# Fitting a helical minibinder to a DUF503 protein

An exposed leucine, flanked on its strand by two valines and an aspartate, marks this site on the target, a DUF503 domain-containing protein from Myxococcia. A proline-glycine loop and several charged side chains lie nearby.

Target sequence: MVVGVCQISLSLPGVTSLKAKRSIIRKVLDRTANRFNVSVAEVGQQDAHRQATLGFAVVSGDRRHANSMLDSIAAFVEGSADAVVLDRSTELVSMGDVGDWTD

Starting binder, 84 residues: SEEEAKRRALRRVERILDELEAEAEGKSDEEQRQILKKRADQVLELIDEEGPDEETERKALNLVKKVRKRFEAEARRRRRARRR

The predicted pose of the binder on its target:
């Protein structure tokens, strides 16, 4: 089993209030969760009005598929908000080989 | 003038990115990502300091994004090459 996690840092050009930022981020999170059926949340930069850090995770039996899913979700986030992705960090966590287990 | 301020801000961003490229040369994929994040923060600070219009802000951020995408593509190629 592979768990893929990703954090992305966004900058929100033209945004000057925390209220406006939170409205944008809530819409991005809702759209992303609806499109991919994925766990996604704002995980940092809570007090910044021009930045946000979003996190999401996927489960797969295959590292390549997990990476592909993470790439698709990140691209969707970047395209669905009037935002610029400045940083993207991906980590895959293996929970042992699936084929090593009997019964 | 406002136009001069815009051009000056973008030149400063390009200088930051040139320094980023030099610092990142020969570094691991993770070190390059960390250097990029540090320099992106400098660009954000410059934008706050200079207060350019939204168009100029977007141009500056898009320059950072181009570097990020190139580093990611290079990292992907390096991972594939190691498996061969």
């Amino acid at each position: 089993m592979v768990v893929g996690v990703c954090q992305i840092s966004l900058s929100l050009p033209g945004v000057t209030s925390l209220k406006a930022k939170r409205s944008i981020i809530r819409k991005v999170l809702d759209r992303t969760a609806n499109r991919f059926n994925v766990s996604v949340a704002e995980v940092g930069q809570q007090d910044a009005h021009r930045q946000a850090t979003l996190g999401f995770a996927v489960v797969s039996g295959d590292r390549r598929h997990a990476n592909s899913m993470l790439d698709s979700i990140a691209a969707f986030v970047e395209g669905s908000a009037d935002a610029v992705v400045l940083d993207r960090s991906t980590e895959l966590v293996s929970m042992g080989d699936v084929g090593d287990w009997t019964d | 003038s406002e136009e001069e301020a815009k051009r000056r801000a973008l030149r400063r961003v390009e200088r930051i990115l040139d320094e980023l490229e030099a610092e990142a040369e020969g570094k691991s994929d993770e070190e390059q990502r960390q250097i990029l994040k540090k320099r992106a923060d400098q660009v954000l600070e410059l934008i706050d300091e200079e207060g350019p219009d939204e168009e100029t802000e977007r141009k500056a951020l898009n320059l950072v994004k181009k570097v990020r995408k190139r580093f990611e593509a290079e990292a992907r190629r390096r991972r594939r090459a190691r498996r061969r």

The binder meets the site with helices 2 and 3, and all swaps are in the binder. Nothing here comes from measurement; every structure and outcome is predicted.

## Trial 1

Problem: Leu20 in helix 1 lies off the interface, while Lys65 in helix 3 pairs with target Glu78 and rests on Val84. What do Leu20→Ala and Lys65→Arg do?

Solution: They are expected to enhance affinity, and both are kept. Arg65 stays against target Val84 but loses the salt bridge, and binder Glu54 gains contact with target Pro13. Neither swap can be credited alone.

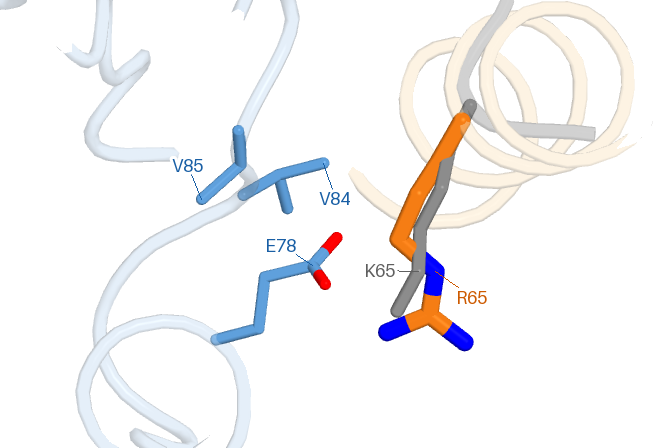
Lys65→Arg, old side chain gray and new orange, with target Glu78, Val84 and Val85 in blue. Throughout, dashed lines are the polar contacts of just the one model drawn; a bond that most other predictions lack is treated as absent in the text.

## Trial 2

Problem: Leu36 in helix 2 has no lasting target contact; Leu61 in helix 3 covers target Ser11, Pro13, Val84 and Leu86. How do Leu36→Arg and Leu61→Val fare?

Solution: The modelled interface deteriorates, so both are dropped. Arg36 pairs with target Asp87 and hydrogen-bonds to the Leu86 backbone, but Val61 reaches only target Ser11 and Val84, and binder Glu54 leaves target Pro13. Either lost packing or disturbance of the binder's fold could be responsible.

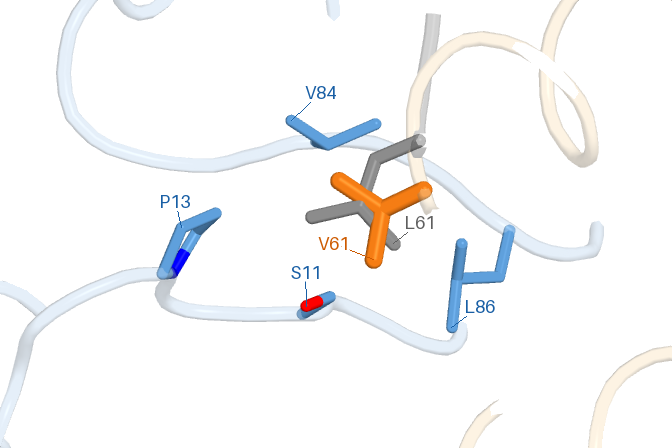
Leu61→Val beside target Ser11, Pro13, Val84 and Leu86.

## Trial 3

Problem: In helix 3, Arg58 leans on target Pro13 and Asn62 grazes target Val84. What follows from Arg58→Gln and Asn62→Ser?

Solution: This variant is expected to be a far weaker binder. It cannot be placed reliably, so its contacts are unknown. Arginine's long chain may be needed to cover the proline ring, though Ser62 could also matter.

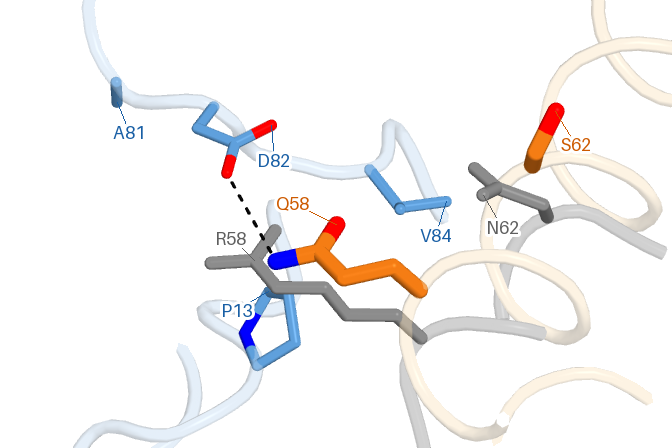
Arg58→Gln and Asn62→Ser near target Pro13, Ala81, Asp82 and Val84.

## Trial 4

Problem: Lys37 in helix 2 brushes target Asp87, and Leu61 sits over target Pro13, Val84 and Leu86. What about Lys37→Ala with Leu61→Glu?

Solution: The pair is predicted to destabilize the complex greatly, leaving no dependable binding mode. The likely cost is a carboxylate that must shed water to lie against a nonpolar patch.

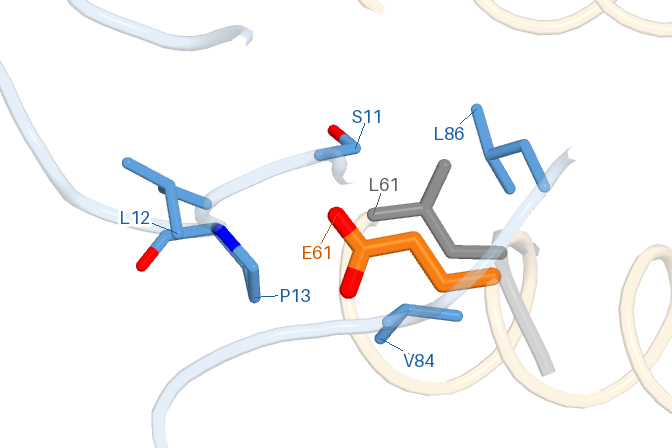
Leu61→Glu laid onto the earlier pose, with target Ser11, Pro13, Val84 and Leu86.

## Trial 5

Problem: In helix 3, Val64 touches target Leu86 and Arg65 touches target Val84. How do Val64→Ile and Arg65→Glu change things?

Solution: The modelled interface deteriorates sharply. Glu65 lies near target Glu78, probably repelling it. Ile64 only skims target Leu86, and binder Leu44 and Leu61 lose that leucine too, so poorer packing may add to the cost.

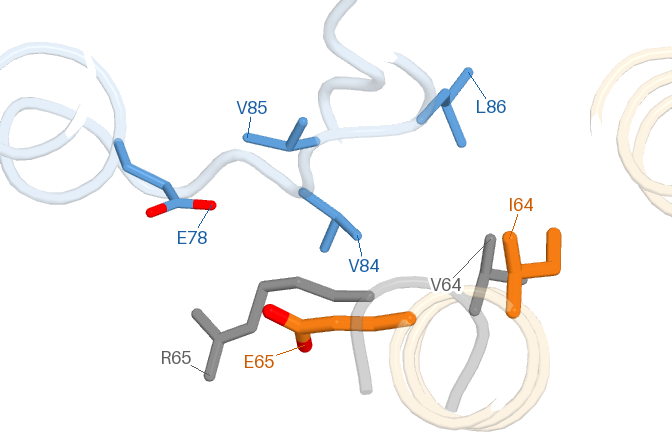
Val64→Ile and Arg65→Glu facing target Glu78, Val84, Val85 and Leu86.

## Trial 6

Problem: Leu44 in helix 2 meets target Leu86. Glu57 in helix 3 touches target Pro13, hydrogen-bonds to the Gly14 backbone and pairs with Arg50. What do Leu44→Asp and Glu57→Ala bring?

Solution: They are expected to reduce affinity greatly, and no trustworthy arrangement emerges. Both are plausible causes: aspartate puts charge beside a leucine, and alanine cannot make glutamate's polar links.

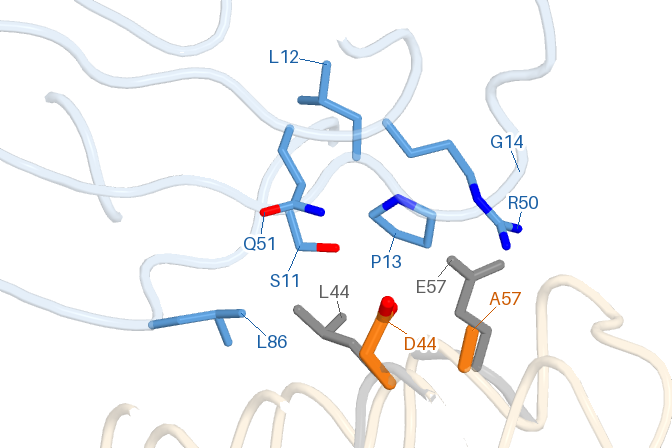
Leu44→Asp and Glu57→Ala laid onto the earlier pose, with target Pro13, Gly14, Arg50 and Leu86.

## Trial 7

Problem: Lys37 grazes target Asp87. Arg68 in helix 3 pairs with target Glu78, hydrogen-bonds to the Val85 backbone and lies along Val85 through Asp87. What happens with Lys37→Asn and Arg68→Glu?

Solution: A much weaker binder is expected, its position on the target uncertain. Glu68 would face a like charge and could not donate arginine's hydrogen bond, making it the likelier cause.

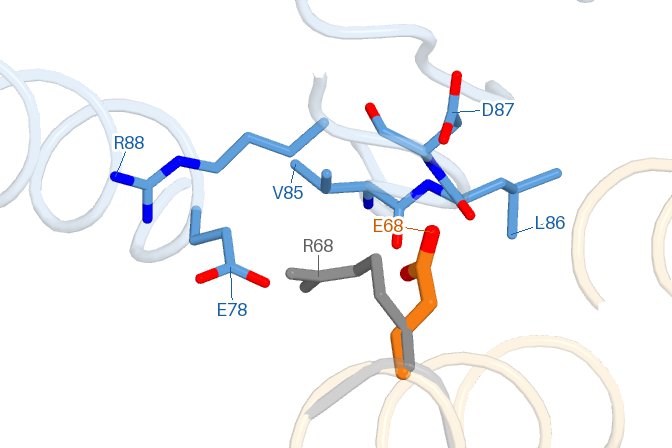
Arg68→Glu laid onto the earlier pose, with target Glu78, Val85, Leu86 and Asp87.

## Trial 8

Problem: Arg33 in helix 2 pairs with target Asp87 and touches Ser89, while Glu57 engages target Pro13, Gly14 and Arg50. How do Arg33→Phe and Glu57→Phe fare?

Solution: They are predicted to destabilize the complex severely, and the binder finds no clear placement. Phenyl rings cannot form salt bridges, so the design probably loses a polar anchor on each side of the site.

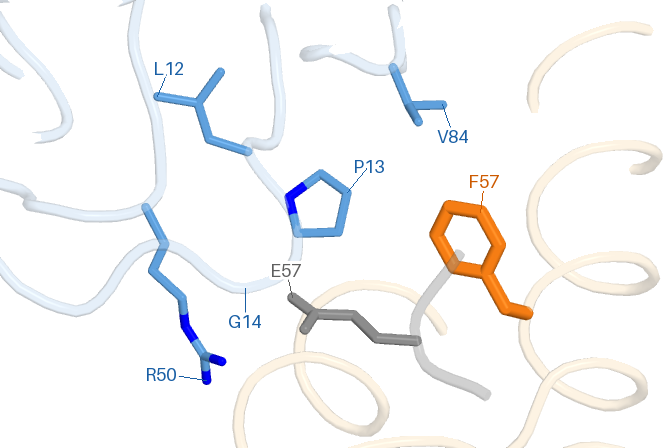
Glu57→Phe laid onto the earlier pose, with target Pro13, Gly14 and Arg50.

## Trial 9

Problem: Glu50 in helix 2 has no regular target partner, and Leu61 spans target Ser11, Pro13, Val84 and Leu86. What comes of Glu50→Met and Leu61→Val?

Solution: The result is expected to be a stronger binder and becomes the best design so far. Met50 stays off the interface and Val61 keeps only target Ser11 and Val84, so the contacts do not explain the gain. Valine evidently can serve here, which casts suspicion on Arg36 in trial 2.

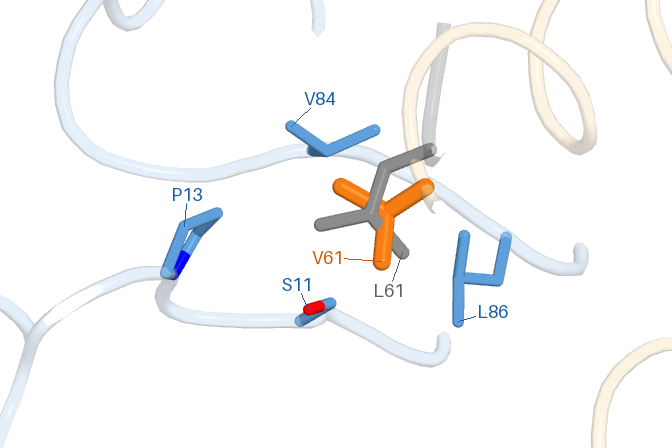
Leu61→Val against target Ser11, Pro13, Val84 and Leu86.

## Trial 10

Problem: Lys37 lightly touches target Asp87, and Val61 rests on target Ser11 and Val84. What do Lys37→Pro and Val61→Leu do?

Solution: The modelled interface deteriorates badly, with no reliable docking. Leucine was accommodated at 61 before, so the likelier cause is proline breaking the backbone hydrogen bonding of helix 2.

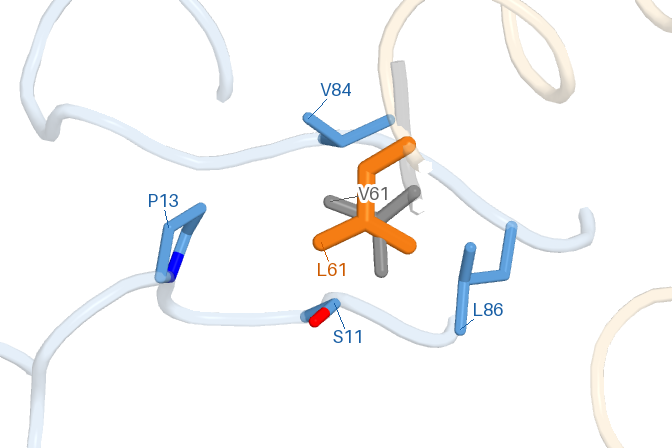
Val61→Leu beside target Ser11, Pro13, Val84 and Leu86.

## Trial 11

Problem: Asp48 in helix 2 pairs with target Arg50, while Arg83, late in helix 3, lies outside the interface. What about Asp48→Glu and Arg83→Ala?

Solution: Predicted affinity is essentially unchanged, and neither is kept. Glu48 preserves the salt bridge, suggesting that the flexible target arginine accommodates either acid.

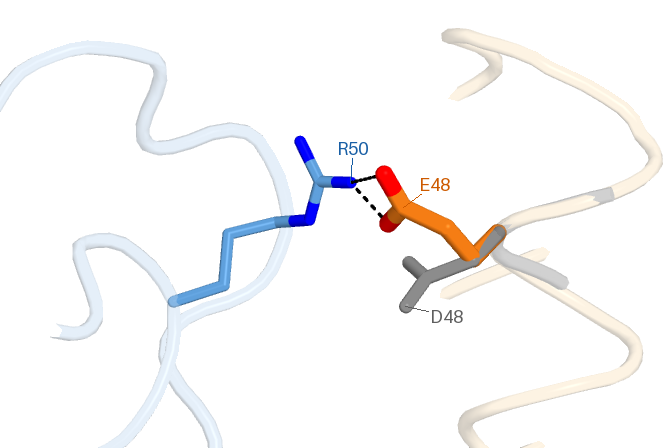
Asp48→Glu with target Arg50.

## Trial 12

Problem: Arg33 forms a salt bridge with target Asp87, and Arg65 lies on target Val84. What follows from Arg33→Gly and Arg65→Met?

Solution: The swaps are expected to reduce affinity steeply, and the binding mode becomes uncertain. Two positive charges vanish near target acids, and glycine may also loosen helix 2; the effects cannot be separated.

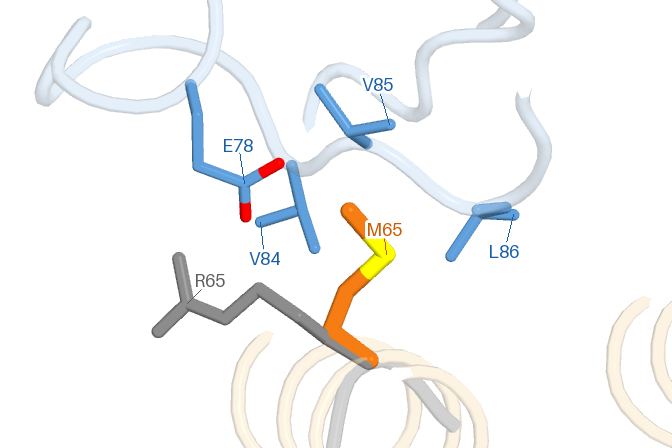
Arg65→Met laid onto the earlier pose, with target Glu78, Val84, Val85 and Leu86.

## Trial 13

Problem: Ser28 sits in a binder loop off the interface, and Asn62 just reaches target Val84. How do Ser28→Pro and Asn62→Glu fare?

Solution: They are predicted to destabilize the complex. Pro28 still lacks a target partner and Glu62 still grazes target Val84, so the contacts offer no explanation.

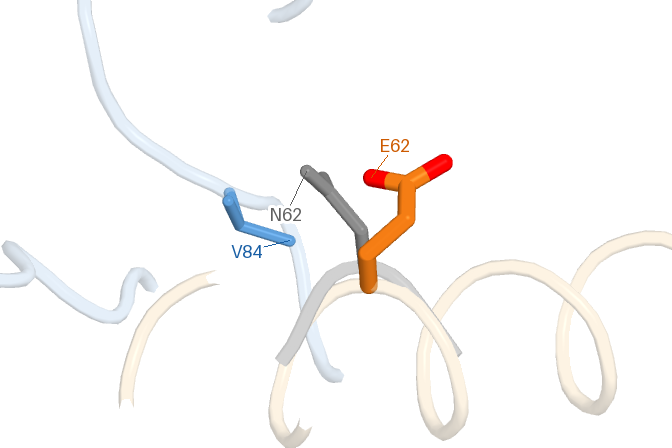
Asn62→Glu near target Val84.

## Trial 14

Problem: Asp48 pairs with target Arg50, while Pro52, in the loop before helix 3, has no persistent target contact. What do Asp48→Glu and Pro52→Val bring?

Solution: The modelled interface holds about level, and the best design so far stands. This time Glu48 only brushes target Arg50, hinting that this salt bridge contributes little. Val52 remains uninvolved.

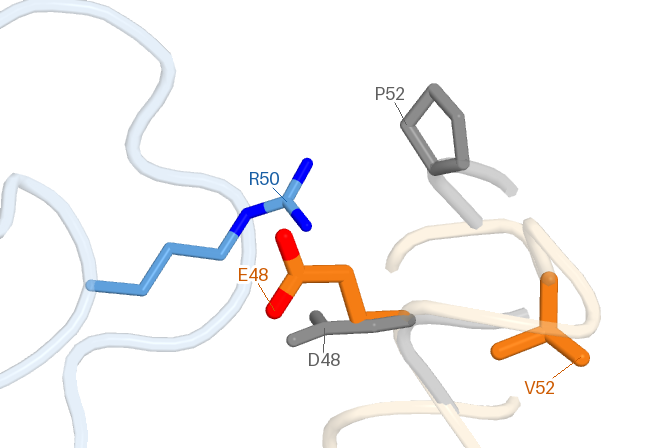
Asp48→Glu and Pro52→Val with target Arg50.

## Trial 15

Problem: Glu57 engages target Pro13, Gly14 and Arg50, and Val61 touches target Ser11 and Val84. What happens with Glu57→Arg and Val61→Ala?

Solution: A far weaker binder is expected, with no settled position. Arg57 would probably repel target Arg50, and alanine may be too small to cover the nonpolar patch.

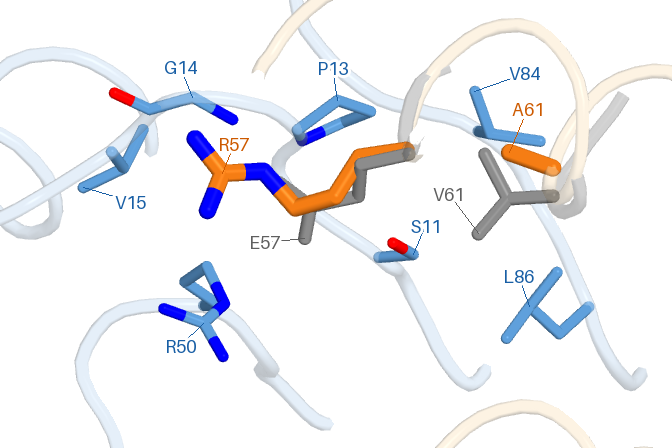
Glu57→Arg and Val61→Ala laid onto the earlier pose, with target Ser11, Pro13, Gly14, Arg50 and Val84.

## Trial 16

Problem: Glu54, early in helix 3, touches target Gly14, and Arg68 holds target Glu78 and the Val85 to Asp87 stretch. What comes of Glu54→Leu and Arg68→Gly?

Solution: They are predicted to destabilize the complex greatly. Leu54 meets target Pro13, but Gly68 loses the target, binder Leu44 leaves target Leu86, and binder Lys69 loses its bridge to target Glu78. New salt bridges from binder Arg58 and Arg65 to target Asp82 and Glu78, respectively, apparently cannot make up for Arg68.

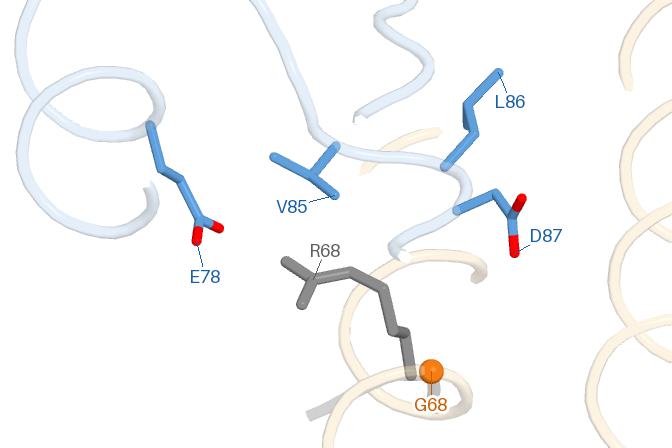
Arg68→Gly beside target Glu78, Val85, Leu86 and Asp87.

## What the target wants

The overall best design comes from trial 9 and carries Leu20→Ala, Glu50→Met, Leu61→Val and Lys65→Arg. Its interface is confidently modelled, and it is expected to be a much stronger binder than the start.

Final sequence: SEEEAKRRALRRVERILDEAEAEAEGKSDEEQRQILKKRADQVLELIDEMGPDEETERKAVNLVRKVRKRFEAEARRRRRARRR

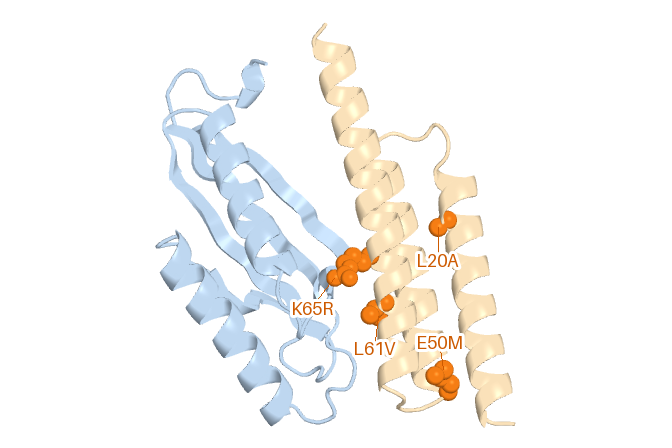
The final complex, target pale blue and binder pale orange, with side chains that differ from the start as orange spheres.

Because swaps came in pairs, preferences at single positions are inferences. The predictions favor a nonpolar center, with binder Leu44 and Val64 on target Leu86, and valine or leucine at 61 over target Val84.

Around it they favor complementary charges. Binder Arg68 holds target Glu78 and the Val85 backbone, binder Glu57 links target Gly14 and Arg50, and binder Arg33 pairs with target Asp87. Binder Arg65 and Lys69 keep positive charge near target Glu78, while position 48 accepts either acid.

The predictions disfavor acids at binder positions 44, 61, 65 and 68, replacement of Arg33, Glu57, Arg58 or Arg68, and proline or glycine within the contacting helices.